Student: The target is a TetR-like C-terminal domain-containing protein from Streptococcus: MKAQIGRASFYRYYSSLEDVLSQQSRHLMQEWGREFEANPQSTPDRVFQSLFQHFQEHKEFYSILYRYQLTQVIVDTIKEKIELTADLPNDVAYGKSFFAYAIFGWINEWISRGMTENPTQLNQLFQEQAGVILGTLQALYRQE

The starting nanobody is: EVQLVESGGGLVQAGGSLRLSCVASGIRLSVFSVAWYRQPPGNERDWVATIDFDFPYYADSVKGRFTVSRDNAKNTLYLQMNSLEPEDTATYYCWDSPHDIWGQGTLVTVSS

The predicted pose of the binder on its target:
Amino acid sequence: MKAQIGRASFYRYYSSLEDVLSQQSRHLMQEWGREFEANPQSTPDRVFQSLFQHFQEHKEFYSILYRYQLTQVIVDTIKEKIELTADLPNDVAYGKSFFAYAIFGWINEWISRGMTENPTQLNQLFQEQAGVILGTLQALYRQE
Amino acid sequence: EVQLVESGGGLVQAGGSLRLSCVASGIRLSVFSVAWYRQPPGNERDWVATIDFDFPYYADSVKGRFTVSRDNAKNTLYLQMNSLEPEDTATYYCWDSPHDIWGQGTLVTVSS
């Protein structure tokens, strides 16, 4: 009997690998969220610095996600953390999605460039640029 | 041990104001997403407002009248309700979504 099953097994293997990487990414993000919430020193203004620290601590894993083009799971997990659900009003869903992708875009670009800034430096840059973007959006709304 | 306790509900005339509080004990309120829901008599729970980090979102029916906020030092979520209408009559619940914890609710009754 010839091993024609090899091609089907090969595709199942790759799908299983992507599933494993995605589940590990969700686990790491959930573990980070749980640890952040358990720390008495955690405050809303420290969330992004802590998040960036998490990515740096797991640099090798997240570089693998980037290399395999699986970093979409990062933004999916951020959406879950901020409760972006299908039953939200459209404008609320768009706002939450915008924030999730802004955070993701910042992280993904940092990963792609080798994560050279430390988390404190990156957080300062992020807050400066996020403030400019949000201010611009608010100004656009007021023109109506 | 771990619980959310709402307070500040009561009877108020239409056009009036109330401030609801939700105090967490045994756990810190999530910074990611915490929300207010309400359940009108005989109906399902409806979403009212959410605060993700410090960014608020509101249902259309309450925009401009309600304000959600938090005080991290007091581990408390607030809902300031102004210009109340009879349709706002409901039991109000806070929900810490990432921890999946609901409060027991506080009744708000708005009379004509």

Tutor: All structures and effects here come from comparing computed predictions, not from measurements.

Student: Numbering sequentially, the binder's S97 in CDR3 hydrogen-bonds to the target's E83. Does S to K at position 97 make the binder stickier?

Tutor: No, it is predicted to be about equally sticky, so the start remains the running best. K97 forms a salt bridge with E83, but the pose shifts, and rearranged CDR1 contacts may offset the gain.

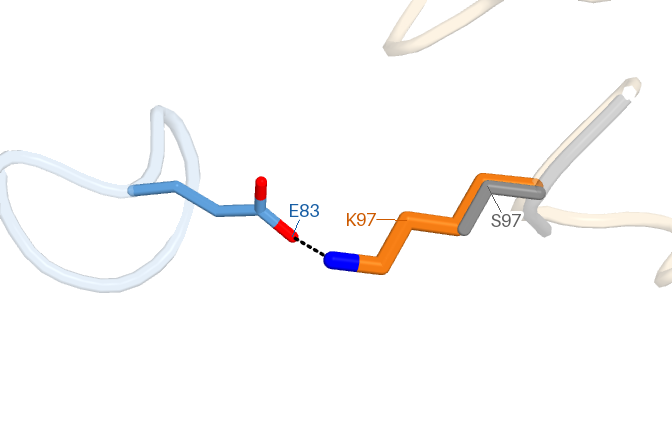
S to K at position 97 beside the target's E83, with the old side chain gray, the new one orange and the target blue. Throughout, dashed lines are the polar contacts of just the one model drawn; the discussion ignores those that don't recur across predictions.

Student: The binder's P98 grazes the target's K81 and E83. How does P to N at position 98 rank against the running best?

Tutor: Level in predicted binding, and it is not kept. N98 rests against the target's E37 while the binder's S97 loses its hydrogen bond, probably an even trade.

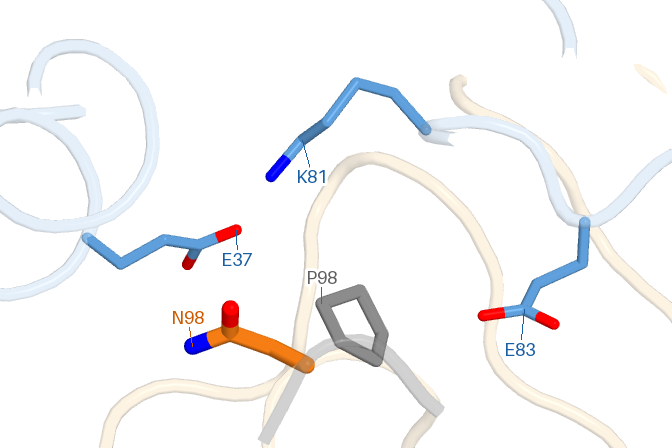
P to N at position 98, with the target's E37, K81 and E83.

Student: Suppose CDR2 has T to D at position 50, F to H at 55 and Y to L at 58. F55 lies against the target's F99, while T50 and Y58 brush its K96 and V92, respectively. Does the binder become poorer?

Tutor: Yes, far poorer in the prediction, with no reliable pose. A more polar ring may suit F99 badly, but no mutation can be singled out.

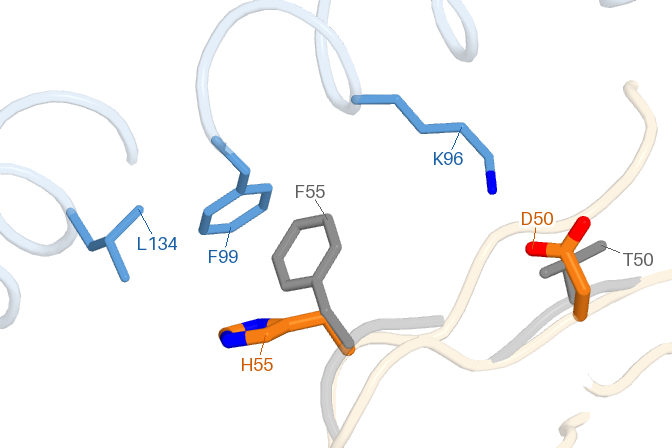
F to H at position 55 and T to D at 50, with the target's K96, F99 and L134.

Student: The binder's Y57, in CDR2, covers the target's V92, G95 and K96. Does Y to P at position 57, with P to A at the lightly touching 98, hold the target more firmly?

Tutor: No, much less firmly, as modelled, and the binder's placement becomes uncertain. Proline removes the aromatic ring and could distort the backbone, though alanine may contribute too.

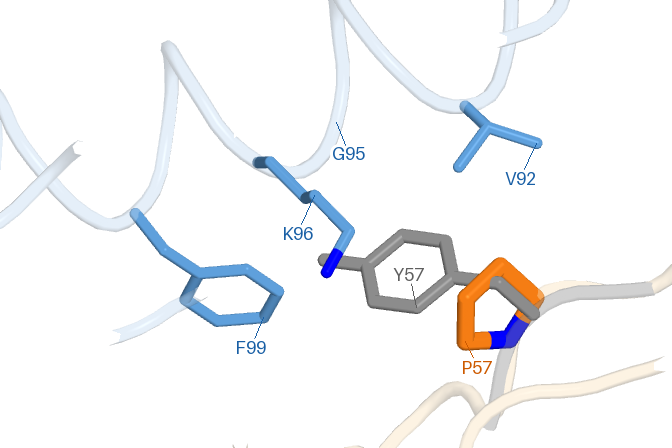
Y to P at position 57, with the target's V92, G95, K96 and F99.

Student: Take Y to H at position 57, S to R at 97 and H to R at 99. Y57 and S97 make the contacts described, and H99 skims the target's E37. Is this candidate a poorer binder?

Tutor: Yes, it is predicted to be much poorer, with no dependable pose. Arginines might seem to suit the target's glutamates, but their effect cannot be separated from losing tyrosine.

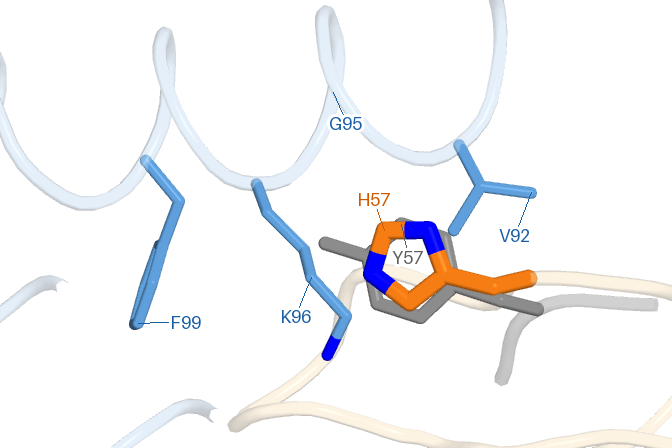
Y to H at position 57, with the target's V92, G95, K96 and F99.

Student: True or false: Y to S at position 57, on the target's V92 patch, plus P to N at 98, near its K81 and E83, strengthens binding.

Tutor: False; predicted binding gets far weaker, and no clear pose emerges. N98 alone is neutral, so suspicion falls on serine.

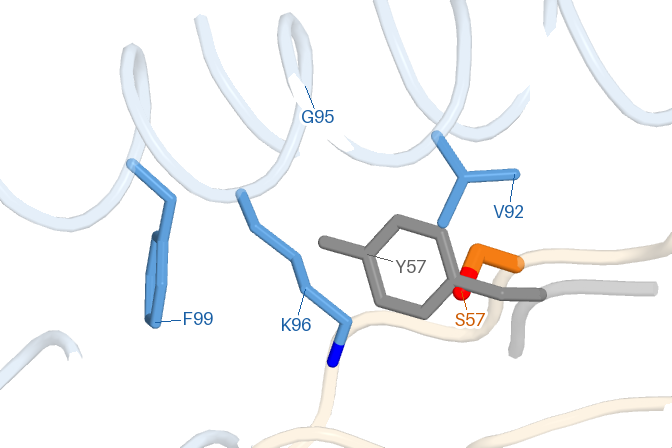
Y to S at position 57, with the target's V92, G95, K96 and F99.

Student: The binder's F53, in CDR2, nestles against the target's V47, F48 and I82. Does F to W at position 53 make it stickier?

Tutor: No, less sticky by prediction. W53 keeps F48 and I82 and reaches the target's F99, but leaves V47. The larger ring probably fits this hydrophobic pocket less well.

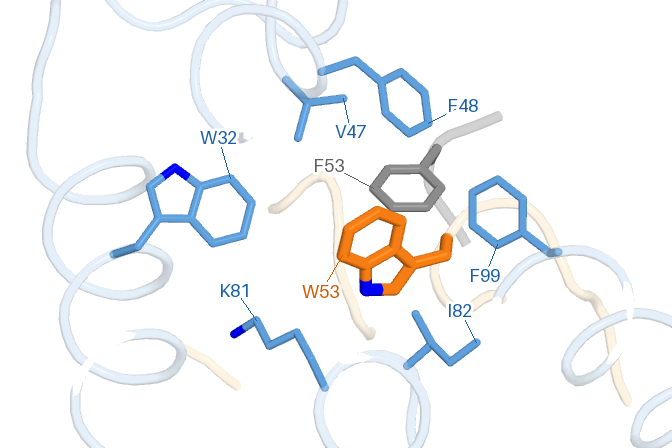
F to W at position 53, with the target's W32, V47, F48, K81, I82 and F99.

Student: The binder's D52 forms a salt bridge with the target's K96. Where does D to G at position 52 rank?

Tutor: Far below the running best in predicted binding, without a trustworthy pose. Glycine removes the charge pair and may also loosen CDR2.

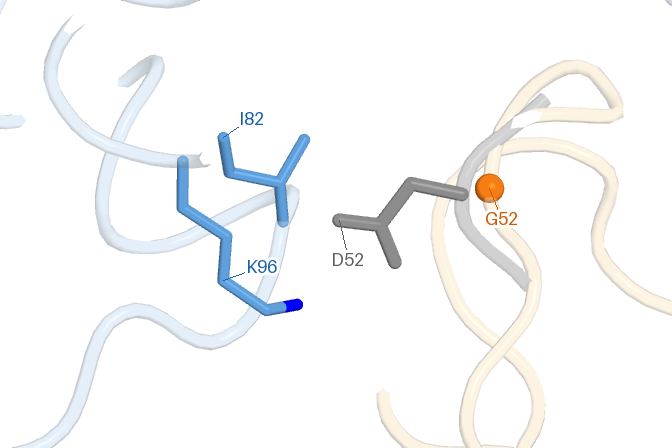
D to G at position 52, with the target's I82 and K96.

Student: Suppose Y to S at position 57 comes alone, replacing the ring over the target's V92, G95 and K96. Is the binder poorer?

Tutor: Yes, the prediction is far poorer, again with no settled pose. This isolates position 57. Proline, histidine and serine all accompany large losses, suggesting that the patch needs tyrosine's broad surface.

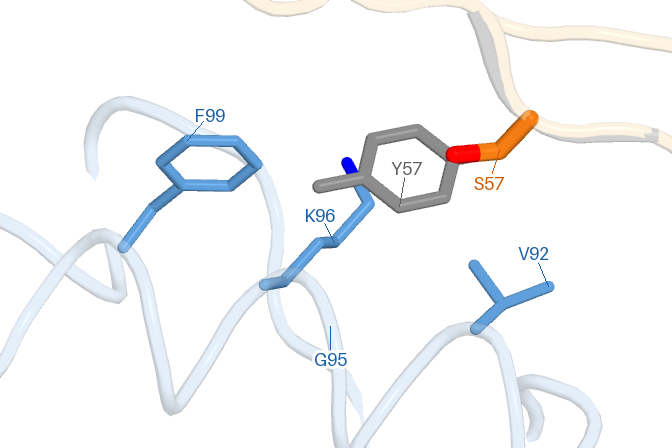
Y to S at position 57 alone, with the target's V92, G95, K96 and F99.

Student: The binder's F32, in CDR1, contacts the target's W32, G33, E37 and K81; S30 grazes E37, and S97 bonds to E83. I'm curious whether S to T at position 30, F to R at 32 and S to T at 97 give a firmer hold.

Tutor: No, the expected hold is much weaker, and the pose is unresolved. Replacing a well-packed ring with a charge is a plausible cause, but is not isolated.

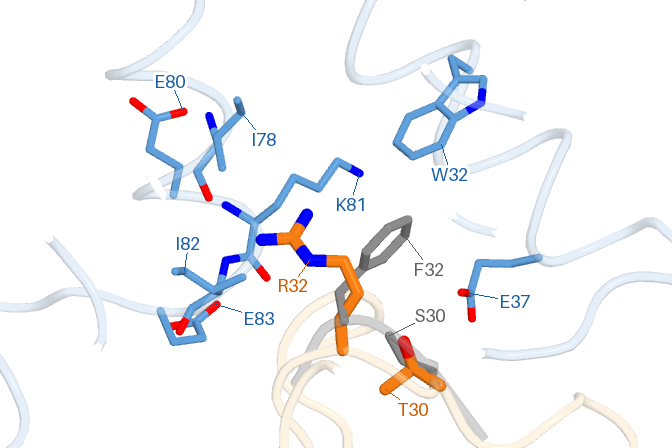
F to R at position 32 and S to T at 30, with target residues including W32, E37 and K81.

Student: Consider V to L at position 34 and F to L at 53. V34 has no stable target contact, and F53 sits against the target's V47, F48 and I82. Is this candidate poorer?

Tutor: No, it is predicted to bind better and becomes the running best. L53 meets the target's P44, F48 and F99, the binder's F32 moves onto the target's I82 and F99, and L34 still makes no lasting contact. The hydrophobic residues may settle together better, but either mutation could be responsible.

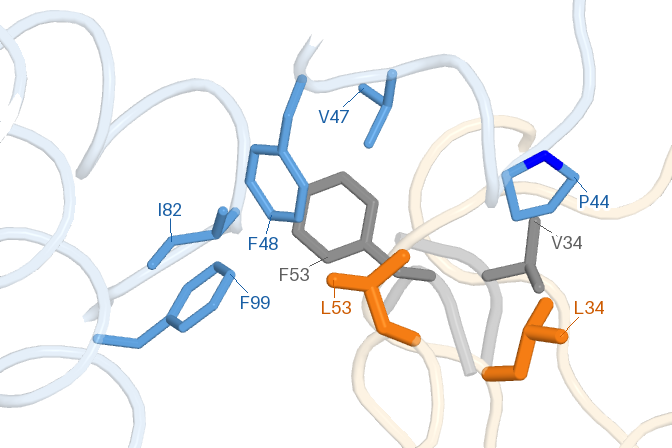
F to L at position 53 and V to L at 34, with the target's P44, V47, F48, I82 and F99.

Student: The binder's F32 now touches the target's I82 and F99, F55 its L134, and P98 its E83. True or false: F to H at position 32, F to W at 55 and P to A at 98 strengthen binding.

Tutor: False; computed binding is far weaker. The pose shifts, with H32 on the target's F99 and F126, W55 on its G95, K96 and F99, and A98 barely reaching the region around N123. The binder's R28 and S33 lose hydrogen bonds, which may contribute, though the responsible mutation is unclear.

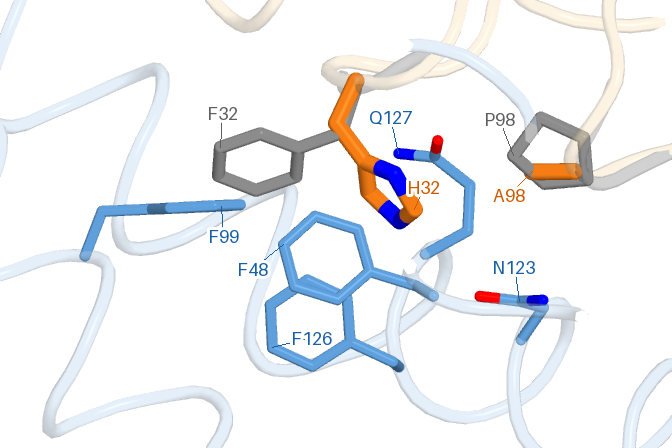
F to H at position 32 and P to A at 98, with the target's F48, F99, N123, F126 and Q127.

Student: The binder's S97 still hydrogen-bonds to the target's E83. Does S to E at position 97 make it stickier?

Tutor: No, it is modelled as far less sticky, with no convincing pose. The two glutamates probably repel, whereas serine and lysine can both pair with E83.

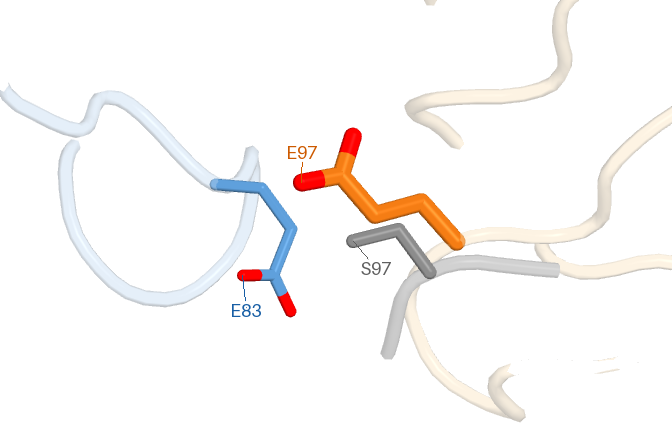
S to E at position 97, with the target's E83.

Student: How do L to F at position 53, D to I at 54 and S to K at 97 rank together? L53 touches the target's P44, F48 and F99, D54 has no steady partner, and S97 bonds to E83.

Tutor: Above the running best in predicted binding, so all are carried forward. In a shifted pose, the restored F53 adds the target's V47, I54 packs against its F99, and K97 forms a salt bridge with E83. Wider hydrophobic coverage may help, but the credit cannot be divided; K97 alone is neutral in the starting design.

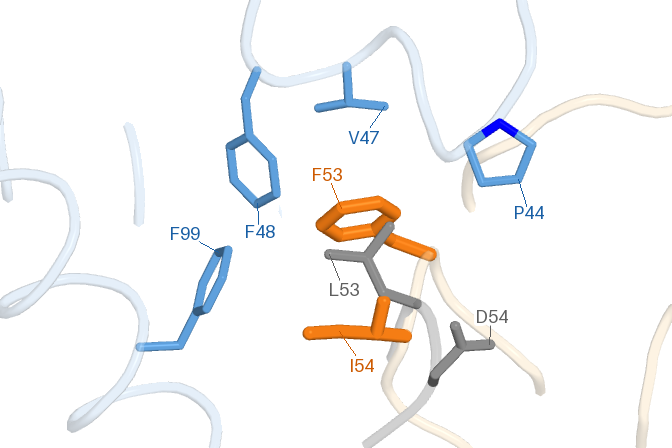
L to F at position 53 and D to I at 54, with the target's P44, V47, F48 and F99.

Student: Suppose we add S to G at position 30, where serine only brushes the target's E37. Does the binder become poorer?

Tutor: No, it is predicted to be better, and glycine stays. G30 also just brushes E37; the binder's P98 gains contact with E37, and its S33 loses a hydrogen bond to E83. These contacts don't clearly explain the gain, though glycine may let CDR1 settle more easily.

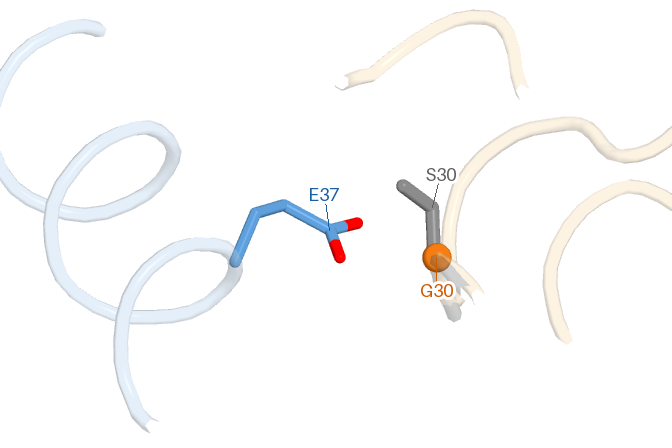
S to G at position 30, with the target's E37.

Student: Which design is best overall?

Tutor: That candidate, carrying G30, L34, I54 and K97. Its predicted binding is far better than the start's, with a confidently modelled interface: EVQLVESGGGLVQAGGSLRLSCVASGIRLGVFSLAWYRQPPGNERDWVATIDFIFPYYADSVKGRFTVSRDNAKNTLYLQMNSLEPEDTATYYCWDKPHDIWGQGTLVTVSS

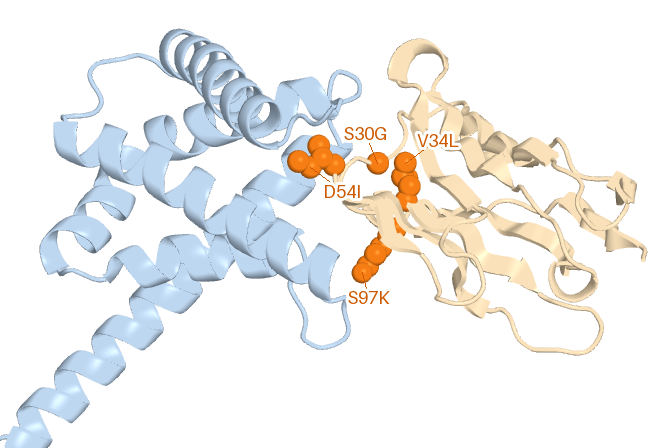
The final complex, target pale blue and binder pale orange, with side chains that differ from the start as orange spheres.

Student: What does this target want from a binder?

Tutor: The predictions favor hydrophobic packing flanked by complementary charges. The binder's F53, I54 and F55 gather around the target's F99, with F53 also covering P44, V47 and F48. The binder's F32 lies against the target's W32 and F36, and Y57 against L88 and V92. The binder's D52, K63 and K97 pair with the target's K96, D91 and E83, respectively, and glycine is favored at binder position 30.

They disfavor replacing the binder's Y57 with something smaller, removing D52, or placing tryptophan at 53 or an acid at 97. Polar replacements at 32 and 55 also look risky, though they appear only alongside other mutations.